A tryptophan on a loop of the target, a DUF2914 domain-containing protein, marked a site in which hydrophobic strand residues lay alongside charged side chains. A 90-residue helical minibinder was varied against this surface.

Target sequence: MPEVRGTGRGLQAWGLMMTRERYPPLRAGQDLKIVWRVTGSGPLRLTAFDPGGAEHDVVWGPEAHGGSSFKRPGDEWGAGYRLGEPGCWRLRLARGAATADVWLRVAT

Starting binder sequence: QSLYERLYYLFAFAFAEGDKMIKAFDKIAKEVLPKSVAEEISKMLKKGDLDAEKIAKLIVSKVDEKIILKFLKKLQDELYDRIEKRMKSQ

Co-folded model of the target and the binder:
């Protein structure tokens, strides 16, 4: 199960991705859960940008978690994604003005 | 990617899912792992001691690789089934 790291301004994020099939690759339309660790405070906002730049909501979440032994800074959140188009997707995490992005390649 | 790392990340993910998944974890451990190891894990879980690192180290140190791989697969399958059910209910 791969760990991914976000890049951005004022926000650090790490994600554990859970899919039925081994990653890589993610396949278009697969159910995907990510458990995020995110620095900062306040409401977390999650957006997925498809390969054409269009915005998509998460299927569910962000849902705050209590805690786990996922050893990264910040608080923990879960969200469900369905990335429906092949190509490069950008998953954005935002808290106030701070953002982080994770890029994921999705195969047909 | 080492067996330790695979166990650690999967356990951290499973413990983040909540009580129903933690109960499933305990049940699968008792089905698959050697009795003494499964009981030690069960004691930790019942105390709320959800230490993915400690449990992964215990398993790697005491359990044969074939059994570890069986445990990983059963746990992954259970976790994916729960994730898919959540996605469908949305």
């Amino acid at each position: 199960m791969p760990e991914v790291r976000g890049t951005g301004r004022g926000l650090q994020a790490w994600g554990l991705m859970m899919t039925r099939e081994r990653y890589p690759p993610l396949r278009a339309g697969q159910d995907l859960k990510i458990v995020w660790r995110v620095t900062g405070s306040g409401p977390l906002r999650l957006t997925a940008f498809d390969p054409g730049g269009a915005e998509h909501d998460v299927v569910w979440g962000p849902e705050a978690h209590g805690g786990s032994s996922f050893k990264r800074p910040g608080d923990e959140w879960g969200a469900g994604y369905r990335l429906g188009e092949p190509g490069c997707w950008r998953l954005r995490l935002a808290r106030g003005a701070a953002t982080a992005d994770v890029w994921l390649r999705v195969a047909t | 990617q080492s067996l330790y790392e695979r166990l650690y990340y999967l356990f951290a993910f499973a413990f983040a899912e909540g009580d129903k998944m933690i109960k499933a974890f305990d049940k699968i451990a008792k089905e698959v792992l050697p009795k003494s190891v499964a009981e030690e894990i069960s004691k930790m879980l019942k105390k709320g001691d959800l230490d993915a690192e400690k449990i992964a180290k215990l398993i790697v140190s005491k359990v044969d690789e074939k059994i570890i791989l069986k445990f990983l697969k059963k746990l992954q399958d259970e976790l994916y089934d729960r994730i898919e059910k959540r996605m469908k209910s949305q």

All structures and all effects on binding were computational predictions, and none was measured.

In the starting model, binder helix 1 placed Phe13 against target Leu16, Met18 and Val35 and paired Glu17 with target Lys33. Binder helix 5 ran from target Met18 and Arg20 to Val59 and the loop tryptophan, Trp60. Each variant was made by replacing binder residues in the best design so far, termed the incumbent, and was compared with that design.

## Variant 1: F13W

The main finding for F13W was that it weakened the predicted interaction with the target. In helix 1, Phe13 had contacted target Met1, Leu16, Met18, Lys33 and Val35. Tryptophan kept Leu16 and Met18 and added target Met17 but lost the other three, suggesting that the larger ring fitted this surface poorly. The starting design remained the incumbent.

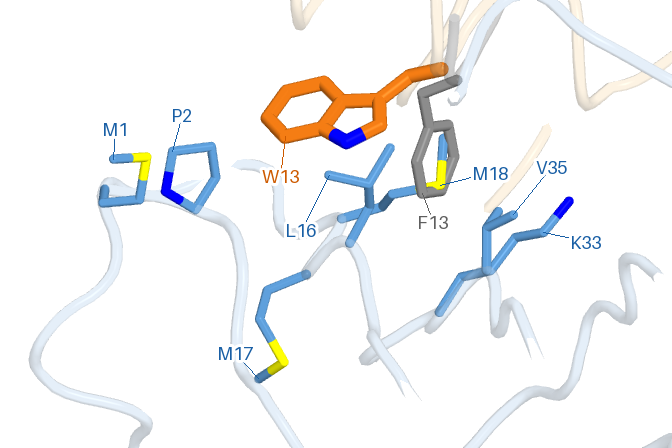
F13W, with the old side chain in gray, the new one in orange and target residues, including Leu16, Met17 and Met18, in blue. These views use one predicted model apiece and draw its polar contacts as dashes; the text counts only contacts that most of the models share.

## Variant 2: M87K

The M87K variant was expected to bind far less tightly than the incumbent. Met87, near the end of helix 5, had rested against target Asp31, Val59, Gly80, Tyr81 and Arg82. With lysine there, the binder could not be placed reliably on the target. The cost of partly burying a charge was a plausible cause, and methionine was retained.

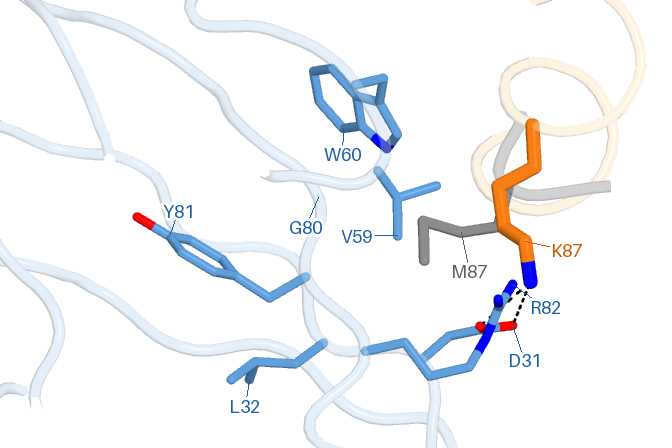
M87K with target Asp31, Val59, Gly80, Tyr81 and Arg82.

## Variant 3: Y9A, F13L, E17I, Y80R

With Y9A, F13L, E17I and Y80R together, predicted binding became much worse. In helix 1, Tyr9 had hydrogen-bonded to target Glu3, Phe13 had covered the hydrophobic strand residues, and Glu17 had formed a salt bridge with target Lys33. Tyr80 in helix 5 had lain along target Met18, Thr19 and Arg20. No dependable complex emerged, and the variant was discarded without the loss being traceable to one replacement.

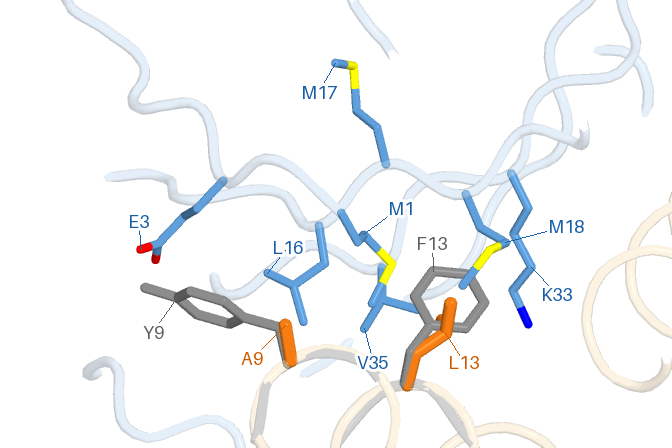
F13L and Y9A, superimposed on the earlier design's pose, with target Glu3, Leu16, Met18 and Val35.

## Variant 4: A12S, L50A, Y80S, R86M

The combination of A12S, L50A, Y80S and R86M appeared to hurt modelled binding severely. Binder Ala12 had touched target Ser69 and Phe70, while the loop residue Leu50 had only grazed Ser69. In helix 5, the replacements removed both the ring lying on target Met18 and the charge paired with target Glu63. The binding arrangement became too uncertain to assign new contacts, and none of the replacements was kept.

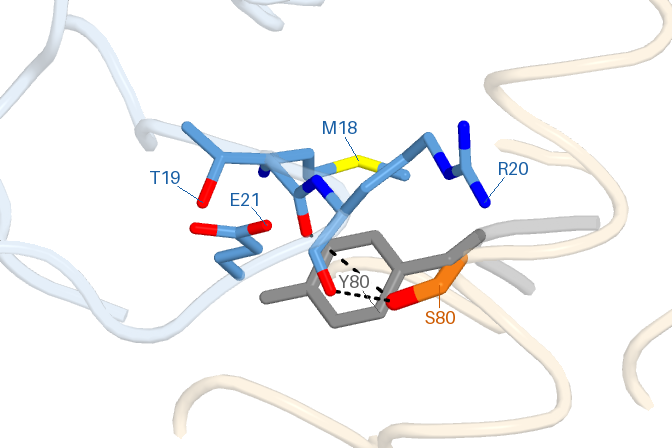
Y80S with target Met18, Thr19, Arg20 and Glu21.

## Variant 5: M87Y

The computed effect of M87Y was to weaken the interaction. Tyrosine preserved all of the methionine's partners, reached target Trp60, and hydrogen-bonded to the backbone of target Leu32 and Tyr81. Elsewhere, binder Glu17 lost its packing against target Lys33. The local gains did not explain the decline, although a rigid ring may have been harder to accommodate than a flexible chain. Met87 stayed.

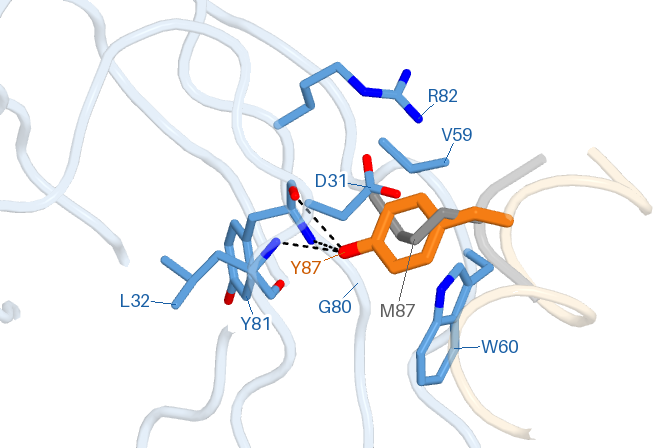
M87Y with target Leu32, Val59, Trp60 and Tyr81.

## Variant 6: F13Q, D81L, E84A, R86W

The variant carrying F13Q, D81L, E84A and R86W was predicted to bind much less tightly than the incumbent. It put a polar amide at the hydrophobic contact of helix 1 and removed three charged side chains from helix 5: Asp81 and Glu84, which had paired with target Arg20, and Arg86, which had paired with target Glu63. No trustworthy bound structure resulted, so the individual effects stayed unresolved and the variant was dropped.

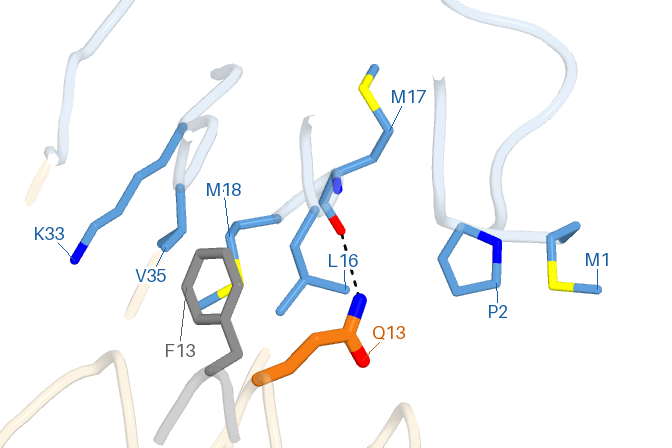
F13Q with target Leu16, Met18, Lys33 and Val35.

## Variant 7: F13M

In the case of F13M, predicted binding improved. Of the phenylalanine's partners, methionine kept only target Met18, and it added target Pro2. The backbone of binder Met87 gained a hydrogen bond to target Arg82, while binder Tyr8 lost one to the backbone of target Lys71. Taken with F13W, this suggested that a flexible hydrophobic chain suited the position better than an aromatic ring. F13M was carried forward.

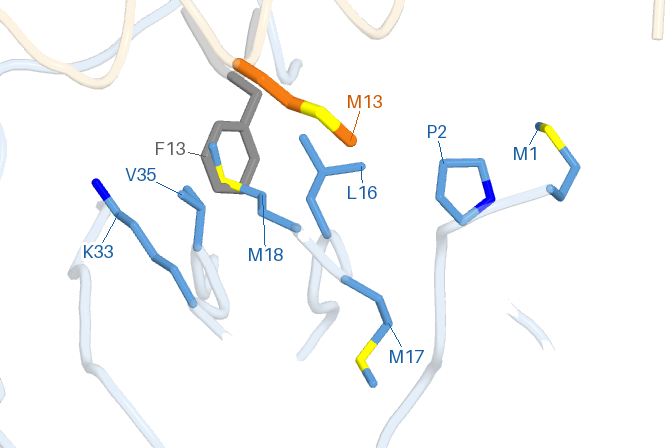
F13M with target Pro2, Leu16, Met18 and Val35.

## Variant 8: A12I

A12I seemed to help binding in the model. In the incumbent, Ala12 of helix 1 reached only target Ser69, whereas isoleucine also met target Phe70, probably giving that ring a better nonpolar partner. The backbone of binder Ala16 gained a hydrogen bond to target His65, although binder Tyr8 lost its bond to the Ser69 backbone and binder Tyr9 left target Leu16. The new incumbent carried A12I and F13M.

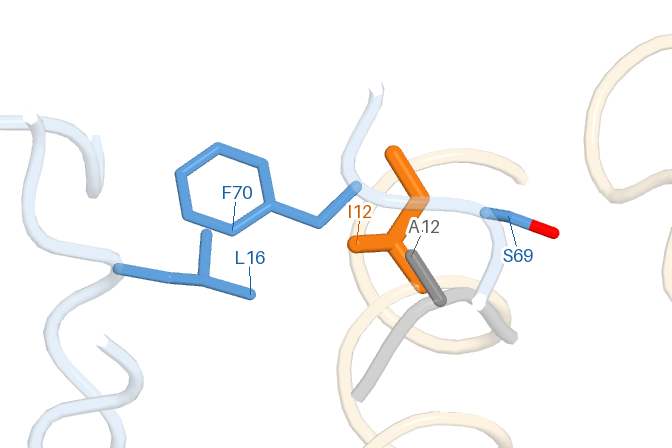
A12I with target Leu16, Ser69 and Phe70.

## Variant 9: F15H, D51Q, Y80W, M87L

Taken together, F15H, D51Q, Y80W and M87L greatly weakened the predicted interaction. In helix 1, His15 engaged target Ser68 and Ser69, which phenylalanine had only brushed, while binder loop position 51 remained without a stable partner. Trp80 added target Asp31 but lacked the tyrosine's hydrogen bond to the target Thr19 backbone. Leu87 gained target Trp60 and gave up Tyr81 and Arg82. The helix 5 changes may have outweighed the gains, but none was tested alone, and the set was rejected.

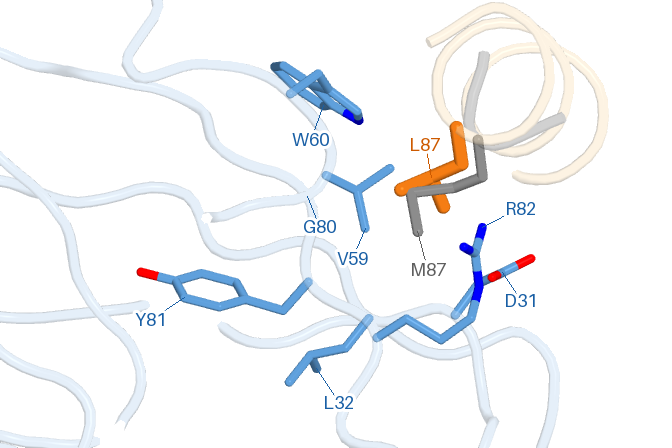
M87L with target Val59, Trp60, Tyr81 and Arg82.

## Variant 10: L50K

The L50K variant was expected to bind less tightly than the incumbent. Leucine and lysine at this binder loop position both made only marginal contact with target Gly67 and Ser69, so the contacts offered no explanation. Leu50 was kept.

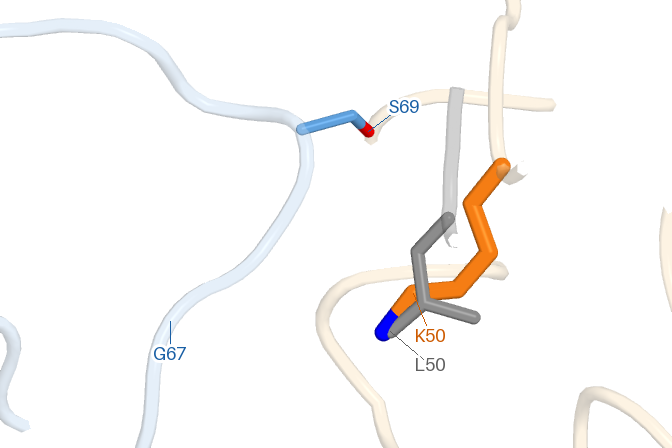
L50K with target Gly67 and Ser69.

## Variant 11: Y8K, V63F, Y80F, R86K

With Y8K, V63F, Y80F and R86K, computed binding became better. Binder positions 8, in helix 1, and 63, in a loop, had no persistent target contact before or after. Phe80 still lay along target Met18, Thr19 and Arg20, without the tyrosine's hydrogen bond, and Lys86 kept the arginine's contacts with target Trp60 and Glu63. Binder Gln76 gained a hydrogen bond to the target Arg20 backbone, while Met87 lost its bond to target Arg82. No single replacement could be credited, and all four entered the incumbent.

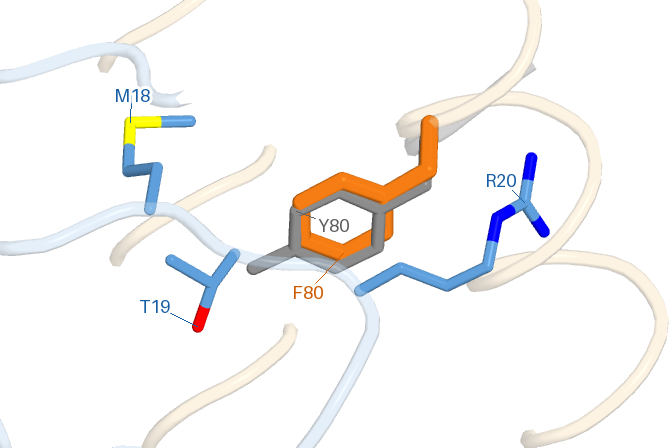
Y80F with target Met18, Thr19 and Arg20.

## Variant 12: K86L

K86L appeared to harm predicted binding. Leucine still rested on target Trp60 but could not form the salt bridge with target Glu63. Binder Ile83 also lost contact with target Met18, though the Phe80 backbone gained a hydrogen bond to target Arg20. The position probably benefited from both an aliphatic stem for the tryptophan and a positive tip for the glutamate. Lys86 remained.

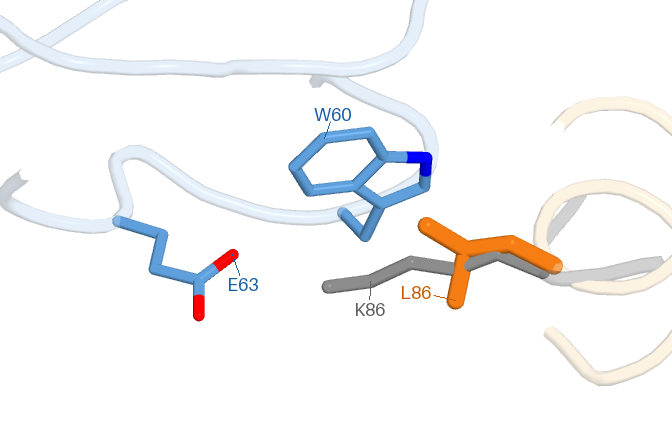
K86L with target Trp60 and Glu63.

## Variant 13: I12V, F80I, D81L, E84D

The joint effect of I12V, F80I, D81L and E84D was a much weaker modelled interaction. Val12 retained target Ser69 and Phe70 and added Leu16, while Ile80 lost target Thr19. Leu81 gave up a salt bridge to target Arg20, and Asp84 kept its own but stayed near the like charge of target Asp31. Helix 1 contacts also shifted, with Met13 exchanging target Pro2 for Lys33 and Val35. The cause could not be isolated, and the incumbent stood.

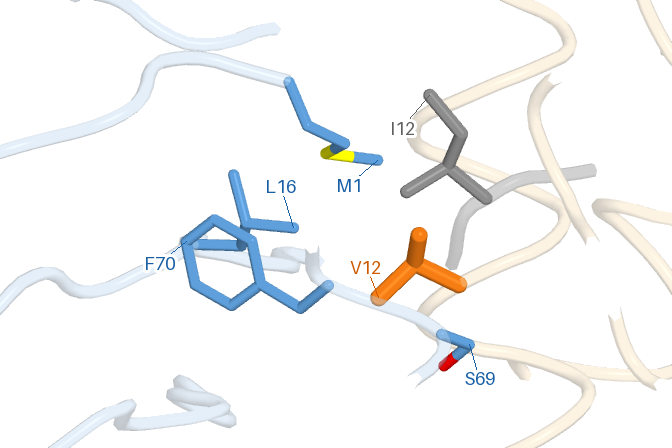
I12V with target Met1, Leu16, Ser69 and Phe70.

## Variant 14: F25L, F80Y, D81N, M87F

The variant with F25L, F80Y, D81N and M87F was predicted to bind less tightly than the incumbent. Position 25 in helix 2 had no lasting target contact in either form. Tyr80 recovered the hydrogen bond to the target Thr19 backbone, and Asn81 made a hydrogen bond to target Arg20 in place of a salt bridge. Phe87 added target Leu32, Trp60 and Tyr81 but lost Arg82. The decline resembled that of M87Y, though the ring could not be singled out, and nothing was carried forward.

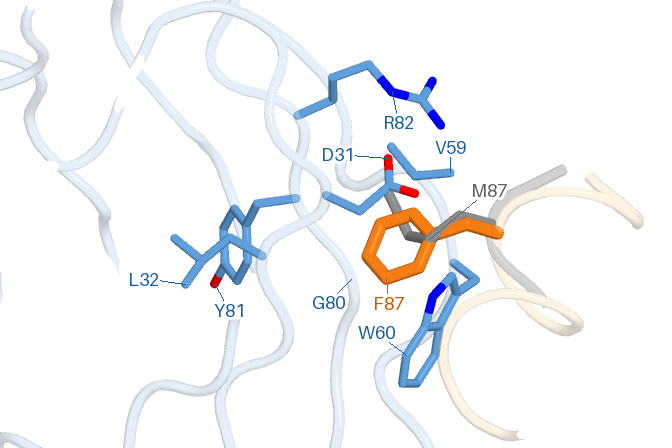
M87F with target Leu32, Trp60, Tyr81 and Arg82.

## Variant 15: D81Y

For D81Y, predicted binding stayed about where it was. Asp81 in helix 5 had formed a salt bridge with target Arg20, which tyrosine scarcely reached. That bridge may have been dispensable because binder Asp77 and Glu84 also paired with the arginine in the incumbent. Asp81 was left in place.

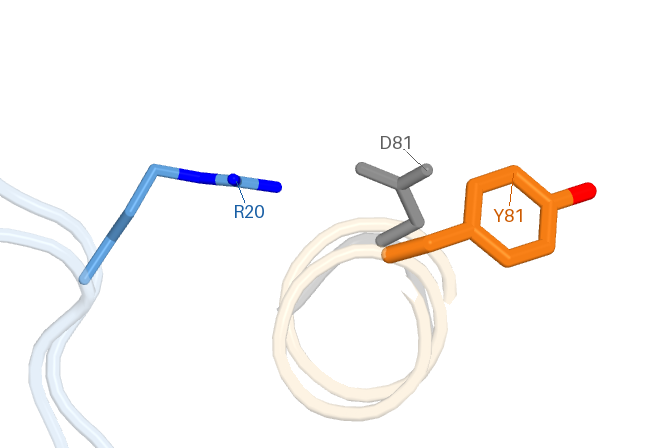
D81Y with target Arg20.

## Variant 16: A16Q

A16Q seemed to impair computed binding. Ala16 in helix 1 had sat against target Val35, with its backbone hydrogen-bonded to target His65. Glutamine kept Val35 and reached target Met18, but the hydrogen bond disappeared, as did the contacts of binder Met13 with target Pro2 and binder Ile83 with Met18. The longer polar chain probably crowded this hydrophobic region, and it was not adopted.

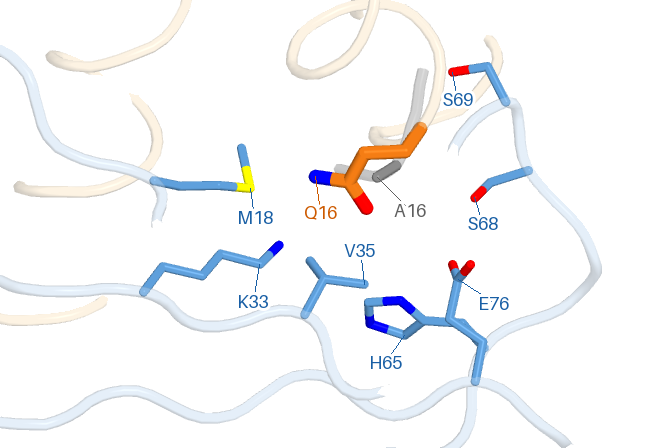
A16Q with target Met18, Val35 and His65.

## Variant 17: I83V

The finding for I83V was that it left the predicted interaction essentially unchanged. Ile83 in helix 5 had pressed against target Met18 and Lys33, whereas the shorter valine only skimmed them. Close packing there apparently contributed little, and the incumbent kept isoleucine.

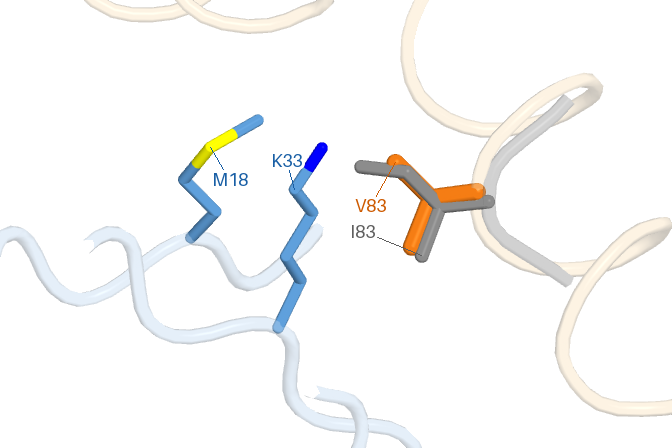
I83V with target Met18 and Lys33.

## Variant 18: L50V

The L50V variant was expected to bind about as well as the incumbent. Both side chains made only glancing contact with target Ser69. This binder loop thus seemed to accept another branched hydrophobic residue more readily than lysine, for reasons not evident at the interface. Leu50 was retained.

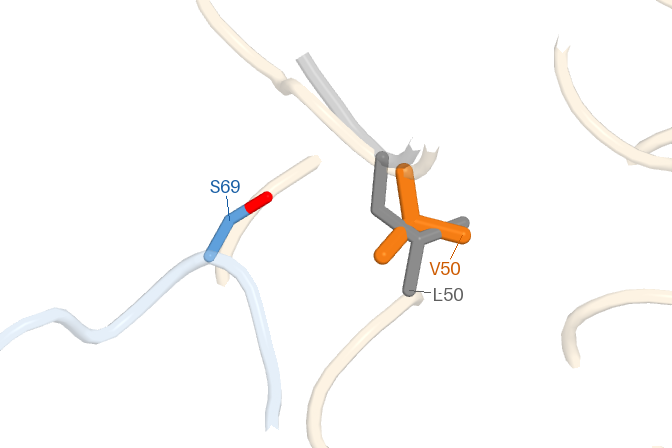
L50V with target Ser69.

## Variant 19: K86R

With K86R, modelled binding held roughly steady. Arginine, like lysine, lay against target Trp60 and paired with target Glu63, and binder Met87 gained contact with target Tyr81. The two basic residues appeared interchangeable, suggesting that R86K had not by itself driven the gain in variant 11. The incumbent was unchanged.

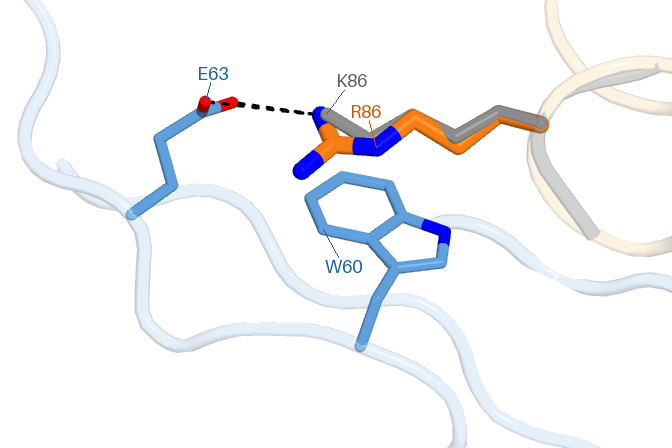
K86R with target Trp60 and Glu63.

## Final design and preferences of the target

The best design overall was variant 11, which carried Y8K, A12I, F13M, V63F, Y80F and R86K. It was predicted to bind far better than the starting design, and its interface was modelled with confidence.

Final binder sequence: QSLYERLKYLFIMAFAEGDKMIKAFDKIAKEVLPKSVAEEISKMLKKGDLDAEKIAKLIVSKFDEKIILKFLKKLQDELFDRIEKKMKSQ

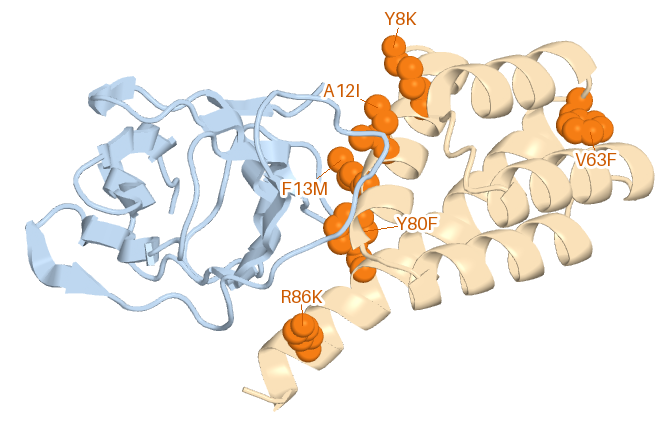
The whole final complex, with the target in pale blue, the binder in pale orange and the side chains that differ from the start as orange spheres.

The predictions favored an interface carried by two helices. On helix 1, they favored isoleucine at position 12 against target Ser69 and Phe70, flexible methionine at 13 against target Pro2 and Met18, and small alanine at 16 against target Val35. Binder Tyr9 and Glu17 also contacted the target but were never varied alone.

On helix 5, the predictions favored lysine or arginine at position 86, spanning target Trp60 and Glu63, and methionine at 87, against target Val59 and Gly80. Every incumbent had phenylalanine or tyrosine at 80, although that position changed only in combinations. Acidic binder residues surrounded target Arg20, but Asp81 could be exchanged for tyrosine at little predicted cost, as could Ile83 for valine.

The predictions argued against tryptophan at binder position 13, glutamine at 16, lysine at 50, loss of the positive charge at 86, and an aromatic ring or especially lysine at 87. They also disfavored removing several hydrophobic contacts and salt bridges at once, and did not reward a larger side chain merely for touching more of the target.